# Fitting a helical minibinder to an EF-hand domain protein

How can a small protein cover a surface where oily aromatic rings lie among charged side chains? Burying a ring is usually favorable, but taking water away from a charge is costly unless a partner replaces it. This site on an EF-hand domain-containing protein from Chloroflexota poses both problems together.

The target sequence, which may be one domain of the protein: MRNKQDFLELNVVPEGREAWLSYEDYRALERLFEAVDVPGSGKLDLTYLALYDFLVRVAGLTLPRDKAAIHFNAFTLLRRGYKIEEITEREYRELLRLMDGLEQPHKTDLELHDTGRHRDLYNYLTKTMGLPVQAGRGPAWYRAQALIEKHPQQ

The starting minibinder, 84 residues long: MLRELFEEFQRILREFEELLRRSRESGGPSDRDELLRLFRKMRRVYRKFQRSWDGDDDEDLADEFNNAMDRAMDLFGDYLARNQ

Structure prediction before any mutation:
């Protein structure tokens, strides 16, 4: 069984006014969505109302208070994923080069030496690309990996 | 096992499509609940696929599955938009 790995999404900001979620909010949505699979009557229950509240207040959606609409919109957001910044083809190729053979750290690993390959990756993300990334090889590695995974392929 | 999951999904999708066709003529609250039930079943099968797929094998099947899920979502979204 393979689940999407937990990522550190430090300094990732949802773009625009679309209902794109941060990673933290995406995980919250997942938990709320799993809770609504309770067999029962056709009435709204507290789990659906909690999910509705999340969709309106956190995700910024407008929808009727109705099980089908709530379920549909929640699943739509889960399939959309969480916000990833688009990068240029040049940036993509350079991230691939920087990441080639680089040891994968733990996602919460905040160690970052003044030199070395993890420092080079961090500097590229923050200084060349101008992205707000928490200092640490974990945040840098996982930020870069997320950017690479979302890049359109020719 | 992945092919079996896809076949199960397609079976449910056909049932979902049939109910949608009937609902256009006489839809009511019970149709909405049954459509939701079928959609939840499709979602559960789709998530079993997601958890089972290792990312390297059966890329064409994975594409077909994702396209089928997209179709189900388009159909349900259209229904919900028309049947407030």
């Amino acid at each position: 069984m393979r689940n999407k790995q937990d990522f550190l999404e430090l300094n990732v900001v949802p773009e625009g006014r679309e209902a794109w979620l941060s990673y933290e909010d995406y995980r919250a949505l997942e938990r709320l969505f799993e809770a609504v699979d309770v067999p029962g009557s056709g009435k709204l229950d507290l789990t659906y109302l909690a999910l509705y509240d999340f969709l309106v207040r956190v995700a910024g959606l407008t929808l009727p208070r109705d099980k089908a609409a709530i379920h549909f919109n929640a699943f739509t957001l889960l399939r959309r994923g969480y916000k990833i910044e688009e990068i240029t083809e040049r940036e993509y190729r350079e991230l691939l080069r920087l990441m080639d053979g680089l040891e994968q750290p733990h996602k919460t690993d905040l160690e970052l030496h003044d030199t070395g390959r993890h420092r080079d990756l961090y500097n590229y993300l923050t200084k060349t690309m101008g992205l707000p990334v928490q200092a640490g090889r974990g945040p840098a590695w996982y930020r870069a990996q997320a950017l690479i995974e979302k890049h359109p392929q020719q | 096992m992945l092919r079996e999951l896809f076949e199960e999904f397609q079976r449910i999708l056909r049932e979902f499509e049939e109910l949608l066709r009937r609902s256009r003529e006489s839809g009511g609250p019970s149709d909405r609940d049954e459509l939701l039930r079928l959609f939840r079943k499709m979602r559960r099968v789709y998530r079993k696929f997601q958890r089972s797929w290792d990312g390297d094998d059966d890329e064409d099947l994975a594409d077909e599955f994702n396209n089928a899920m997209d179709r189900a979502m388009d159909l349900f979204g259209d229904y919900l938009a028309r049947n407030q």

Every structure and every shift in binding described here comes from computation, with nothing measured. Each variant is compared with the parent, the best design so far, and its replacements are carried forward only if it becomes the new parent. Replacements are always in the binder. The starting design has no reliable placement on the target.

## Along helices 2 and 3

What happens when p.Phe76Val and p.Leu80Ala shrink two side chains late in helix 3? The variant is predicted to bind worse. Both replacements remove hydrophobic surface, but neither design is placed reliably, so contacts cannot explain the loss. The starting design remains the parent.

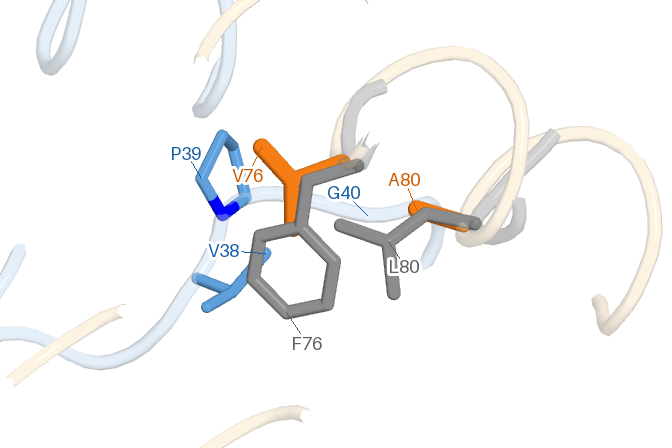
Replacements p.Phe76Val and p.Leu80Ala, with the parent laid onto the variant's pose, old side chains in gray, new ones in orange and target Val38, Pro39 and Gly40 in blue. Here and below, any dashes link polar atoms that lie close in one sampled model; only those that persist from model to model count as bonds in the text.

How do p.Leu36Val and p.Arg43Lys, both in helix 2, fare? Together they bring a predicted loss and are dropped. One shortens a hydrophobic side chain, and the other keeps a positive charge with fewer hydrogen-bond donors. The binding mode is still uncertain, leaving the cause open.

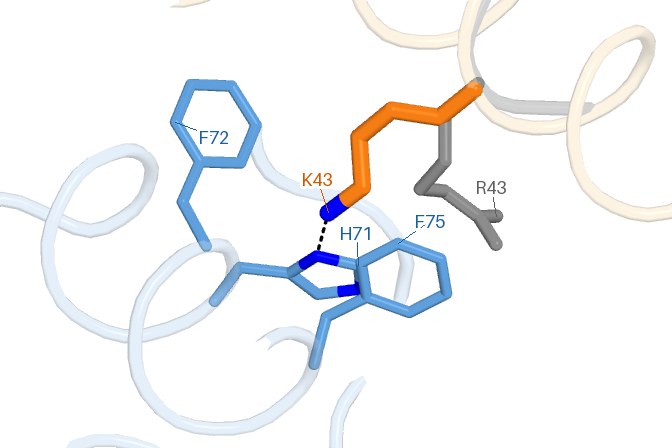
Replacement p.Arg43Lys near target His71, Phe72 and Phe75, with the parent laid onto the variant's pose.

What follows from pairing p.Asn66Asp with p.Met73Tyr in helix 3? Predicted binding is reduced, and the parent stays. The pair adds a negative charge and exchanges a flexible side chain for a rigid ring, but without a trustworthy complex neither can be tied to a contact.

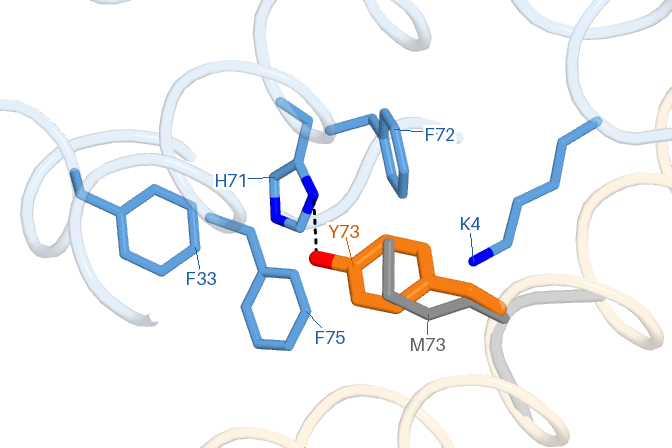
Replacement p.Met73Tyr near target Phe33, His71, Phe72 and Phe75, with the parent laid onto the variant's pose.

What does p.Glu59Phe do at the start of helix 3? It gives a large predicted gain, and this variant becomes the parent. The binder now has a well-defined position, with its Phe59 against target His118, Arg119, Tyr122, Gly136 and Arg137. Two arginines might seem to invite glutamate, but their hydrocarbon stems and flat charged groups also make good surfaces for a ring. Phenylalanine probably anchors the helix by burying itself among them and the neighboring aromatics.

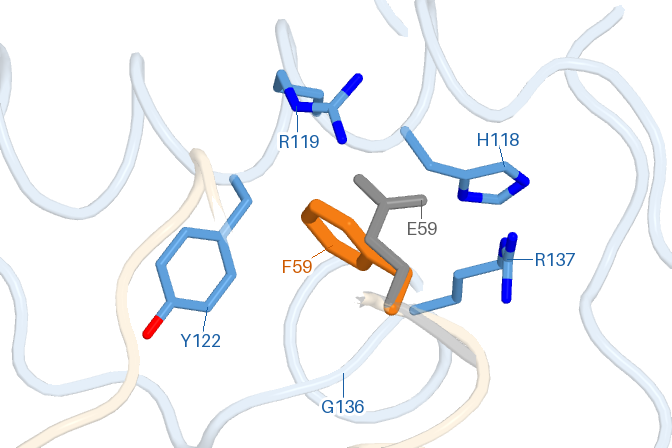
Replacement p.Glu59Phe among target His118, Arg119, Tyr122, Gly136 and Arg137, with the parent laid onto the variant's pose.

What comes of p.Leu36Phe in helix 2 together with p.Trp53Tyr in the following loop? The modelled interface improves, and both join Phe59 in the new parent. Binder residue 36 still rests on target Lys67, Ala68 and His71, and binder residue 53 on target Tyr122 and Ala135. The new rings may fit these patches more closely, though neither can be credited alone. Among other changes, binder Arg43 gains packing against target His71, while binder Asp60 trades a salt bridge with target Arg137 for a hydrogen bond to target Thr115.

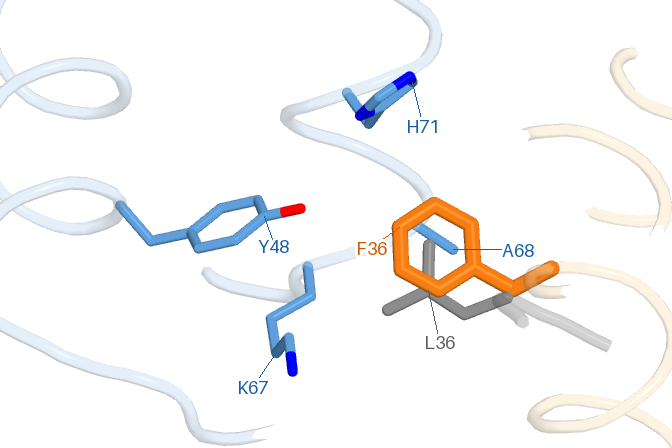
Replacement p.Leu36Phe beside target Tyr48, Lys67, Ala68 and His71.

How does helix 3 respond to p.Asp70Glu and p.Gly77Ile? The variant is predicted to bind far worse and is set aside. In the parent, Asp70 forms a salt bridge with target Arg79, and Gly77 just grazes target Leu10 and Phe72. The variant can no longer be placed with confidence. A longer acid could misalign the bridge, or isoleucine could crowd a close approach, but the effects are not separated.

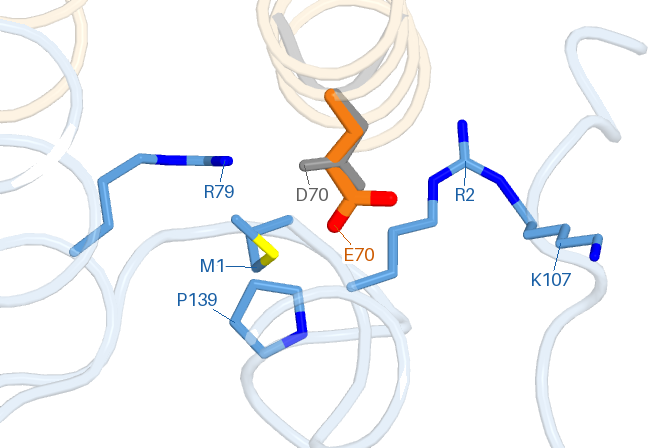
Replacement p.Asp70Glu near target Arg79, Lys107 and Pro139, with the variant laid onto the parent's pose.

## The arginines of helix 2

What is the effect of p.Arg51Lys at the end of helix 2? Predicted binding is essentially unchanged, so the parent stays. Neither side chain makes lasting contact with the target, and the charge is conserved, which probably explains the tolerance.

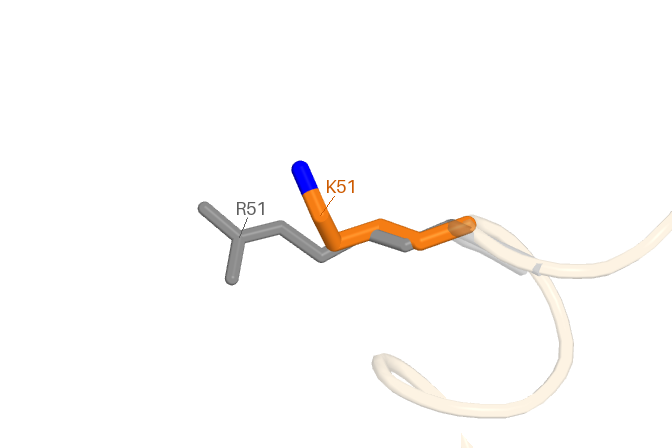
Replacement p.Arg51Lys, with no target residue near enough to draw.

And the same exchange earlier in the helix, p.Arg40Lys? The modelled interface holds about level, and the parent is retained. Binder Arg40 lies against target His71 and hydrogen-bonds to the backbone of target Ser41. Lysine keeps the packing without the bond, suggesting that this bond adds little over the ones water would supply.

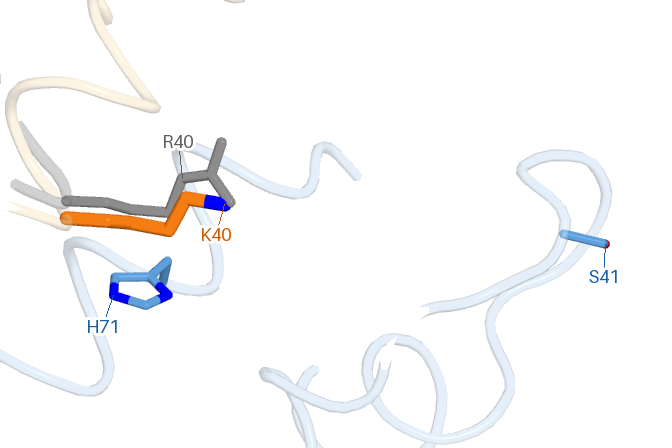
Replacement p.Arg40Lys beside target Ser41 and His71.

What if p.Arg32Val in helix 2 is combined with p.Phe59Trp in helix 3? A large predicted loss results, and neither is kept. Valine gives up the salt bridge from binder Arg32 to target Asp66. Tryptophan touches the same target residues as phenylalanine, but binder Gln50 and Ala62 lose their packing against target Ala135. The missing charge, a larger ring wedging the surfaces apart, or both could be responsible.

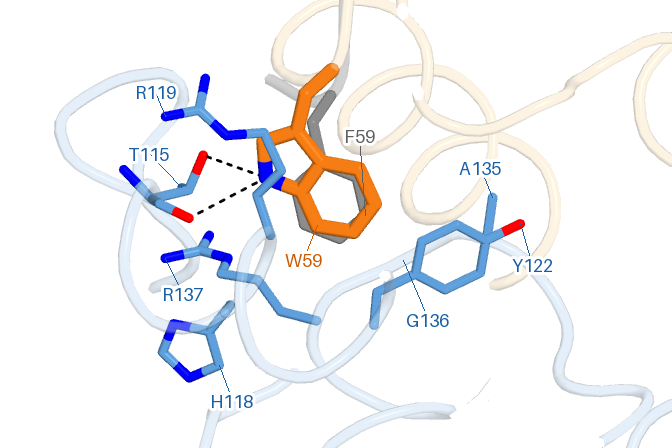
Replacement p.Phe59Trp among target Thr115, His118, Arg119, Tyr122, Ala135, Gly136 and Arg137.

## Helix 3 and the loop before it

How does p.Met73Gln play out midway along helix 3? It is expected to hurt and is not adopted. Methionine nestles against target Phe72, Phe75 and Thr76. Glutamine still meets both rings and adds hydrogen bonds to target Thr76 and Arg79. Those bonds apparently do not repay the cost of stripping water from an amide on this largely hydrophobic patch.

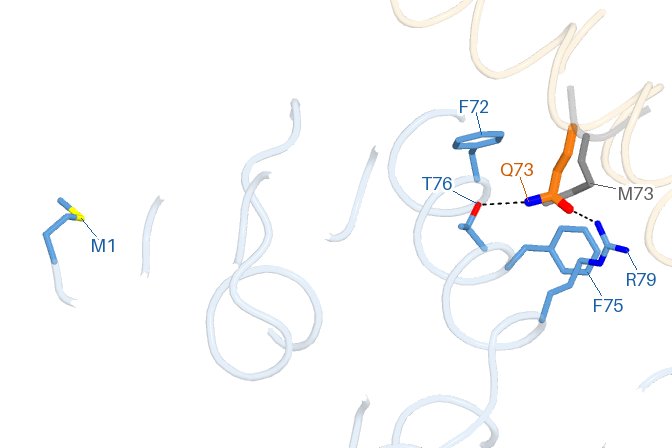
Replacement p.Met73Gln beside target Phe72, Phe75, Thr76 and Arg79.

What does lengthening a loop side chain by p.Asp54Glu do? The variant is predicted to bind about as well as the parent, which stays. Aspartate only brushes target Lys127, and glutamate finds no regular partner. Binder Asp56 loses its salt bridge with that lysine, while the backbone of binder Gly55 gains a hydrogen bond to target Asn123, possibly an even trade.

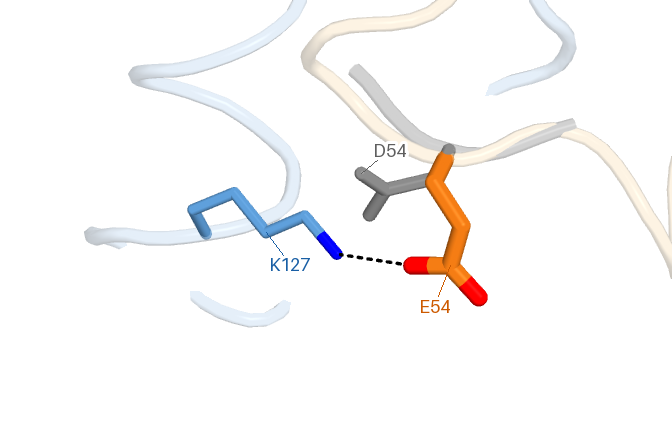
Replacement p.Asp54Glu near target Lys127.

What happens with p.Asp63Leu, early in helix 3? The modelled interface deteriorates sharply, and aspartate is retained. Binder Asp63 packs against target Arg137, pairs with its charge and hydrogen-bonds to its backbone. Leucine has a similar branched shape but can make neither polar interaction, a likely reason why the variant has no dependable binding position.

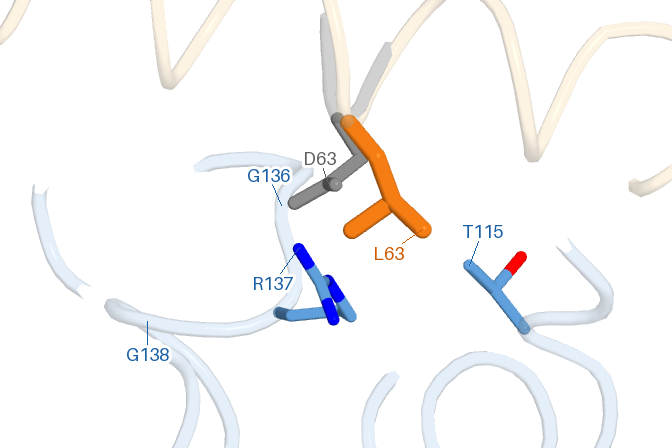
Replacement p.Asp63Leu near target Thr115, Gly136, Arg137 and Gly138, with the variant laid onto the parent's pose.

What does p.Phe59Glu, restoring the original residue in helix 3, do to this parent? Predicted binding is greatly reduced, so phenylalanine stays. Glutamate forms a salt bridge with target Arg137 and a hydrogen bond to the backbone of target Arg119, but gives up most of the ring's packing, including that on target His118 and Tyr122. Filling this pocket seems to matter more than matching its charge.

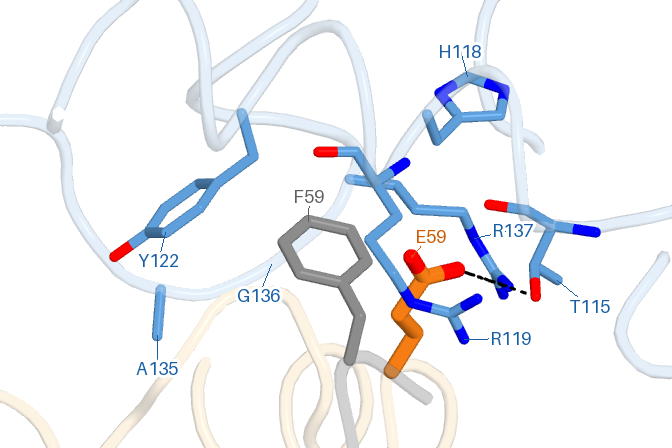
Replacement p.Phe59Glu among target His118, Arg119, Tyr122 and Arg137.

## The central turns of helix 2

How does the design take p.Tyr46Arg in helix 2? It is predicted to bind much worse, and the replacement is discarded. Tyrosine lies against target Phe75 and Gln134 and hydrogen-bonds to target Arg79 and Gln134. Arginine merely skims target Gln134 and Ala135, and the binder shifts. Losing the ring while bringing a positive charge near target Arg79 plausibly accounts for this.

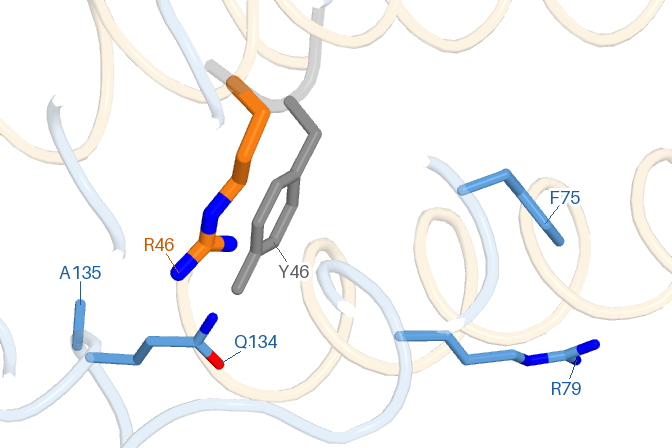
Replacement p.Tyr46Arg near target Phe75, Arg79, Gln134 and Ala135.

What about p.Arg43His in helix 2 with p.Tyr53Ile in the loop? The pair is expected to hurt badly and goes no further. Histidine still touches target Phe33 and Phe75 and bonds to target His71, but, being shorter and mostly neutral, lacks arginine's salt bridge with target Asp37. Isoleucine keeps tyrosine's contact with target Ala135 and loses that with target Tyr122. Either loss could contribute.

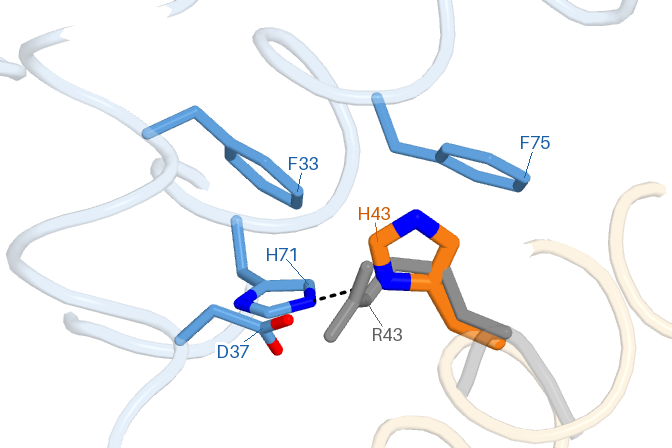
Replacement p.Arg43His beside target Phe33, Asp37, His71 and Phe75.

Where do two amides lead, p.Phe36Asn in helix 2 and p.Met69Gln in helix 3? The predicted loss is large, and the parent stands. Binder residue 36 leaves target Lys67, Ala68 and His71 for target Val38, while binder residue 69 loses its hold on target Phe75 and Arg79. The whole binder moves. These patches probably prefer nonpolar cover, though each replacement's share is unknown.

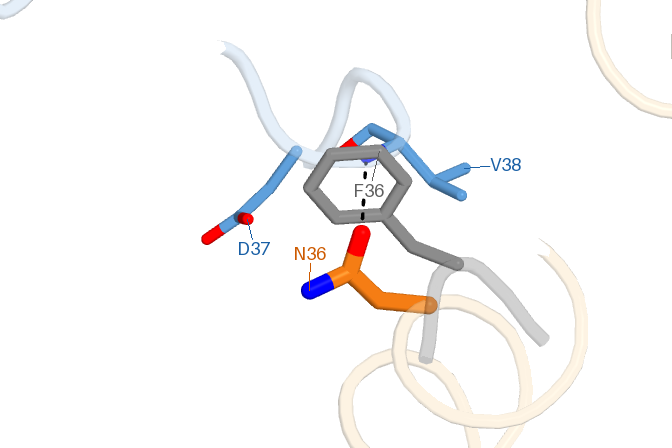
Replacement p.Phe36Asn near target Asp37 and Val38, with the parent laid onto the variant's pose.

## The length of helix 3

What does adding a charge through p.Asn67Asp do in helix 3? The modelled interface deteriorates, so asparagine stays. Its amide hydrogen-bonds to the backbone of target Asp109, whereas aspartate makes only glancing contact with target Met1 and Lys107. The position may need a hydrogen-bond donor, which a charged carboxylate lacks.

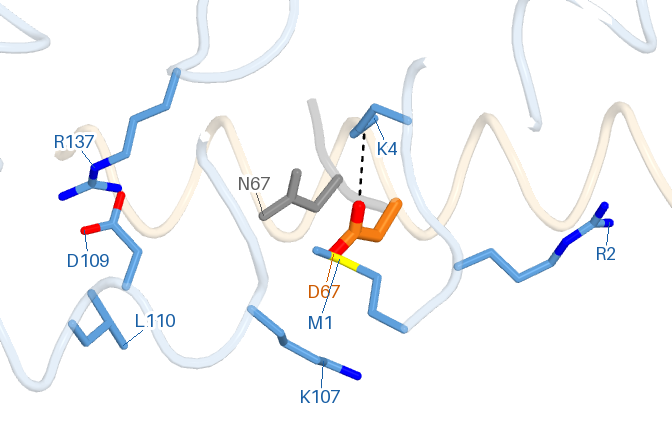
Replacement p.Asn67Asp near target Met1, Lys107, Asp109 and Leu110.

How does p.Ala62Tyr fare near the start of helix 3? Predicted binding falls steeply, and alanine is kept. Its methyl group sits against target Ala135. Tyrosine reaches target Tyr122 instead, the binder is displaced, and binder Tyr46 and Gln50 lose hydrogen bonds to target Gln134 and Ala135, respectively. There appears to be too little room for a ring beside this target loop.

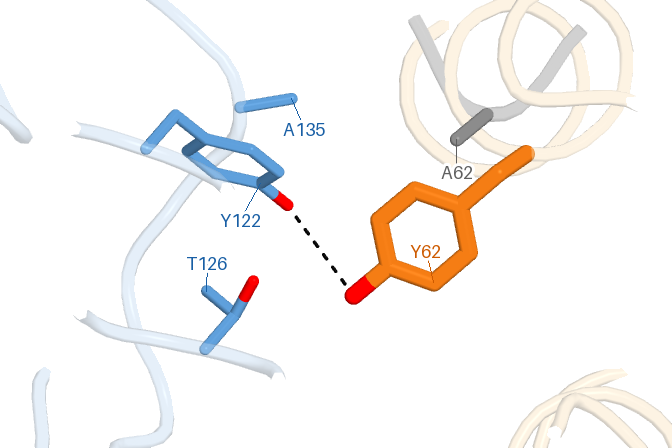
Replacement p.Ala62Tyr near target Tyr122, Thr126 and Ala135.

What results from p.Leu80Glu toward the end of helix 3? The variant is predicted to bind far worse and does not replace the parent. Leucine covers target Ala68 and Phe72, while glutamate touches only the alanine. The binder slides, breaking its Arg32 salt bridge with target Asp66 and pulling its Phe36 off target Lys67 and Ala68. A charge seems poorly suited to this nonpolar patch.

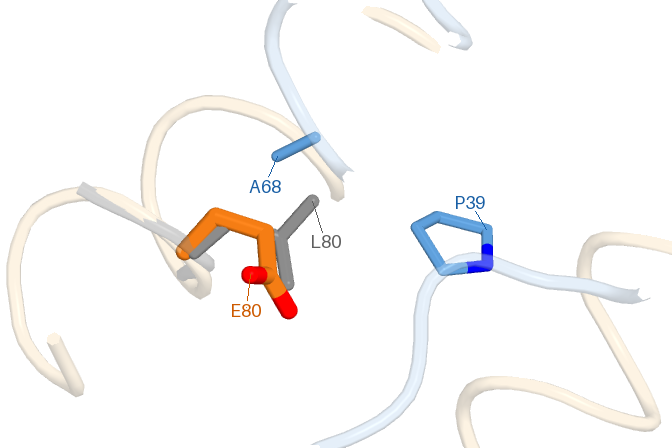
Replacement p.Leu80Glu near target Pro39 and Ala68, with the parent laid onto the variant's pose.

## The interface as a whole

The best design carries p.Leu36Phe, p.Trp53Tyr and p.Glu59Phe. It has a confidently modelled interface and is predicted to bind far better than the starting design.

Its sequence: MLRELFEEFQRILREFEELLRRSRESGGPSDRDELFRLFRKMRRVYRKFQRSYDGDDDFDLADEFNNAMDRAMDLFGDYLARNQ

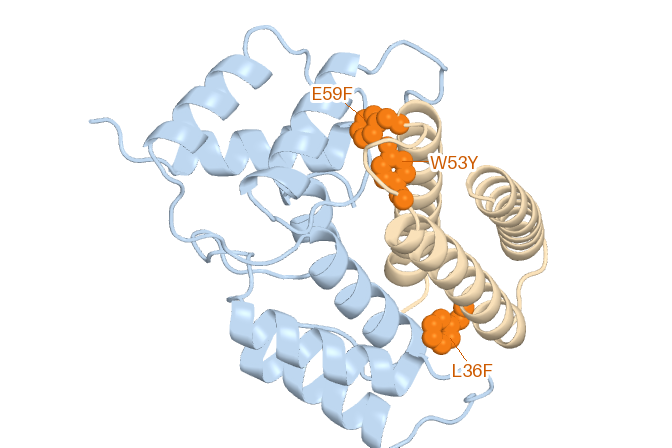
The whole final complex, with the target in pale blue, the binder in pale orange and side chains that differ from the start as orange spheres.

The predictions most clearly favor phenylalanine at binder position 59, in the pocket around target His118, Arg119, Tyr122 and Arg137. Nearby in the binder, they favor Asp63 to pair with target Arg137, a small residue at 62, an amide at 67, and Tyr46 for both packing and hydrogen bonding.

Against target Ala68, Phe72 and Phe75, they favor nonpolar side chains such as binder Met73 and Leu80. Binder Phe36, Tyr53 and Met69 also appear useful for packing, as do Arg32, Arg43 and Asp70 for salt bridges, although that evidence comes only from paired replacements. Binder positions 40, 51 and 54 tolerate the conservative exchanges tried.

The changes to avoid, by these predictions, are polar or charged groups on the hydrophobic patches, bulk beside target Ala135, arginine at binder position 46, and loss of the polar partners at binder positions 63 and 67. In these models, an added hydrogen bond or salt bridge does not make up for a well-packed nonpolar side chain.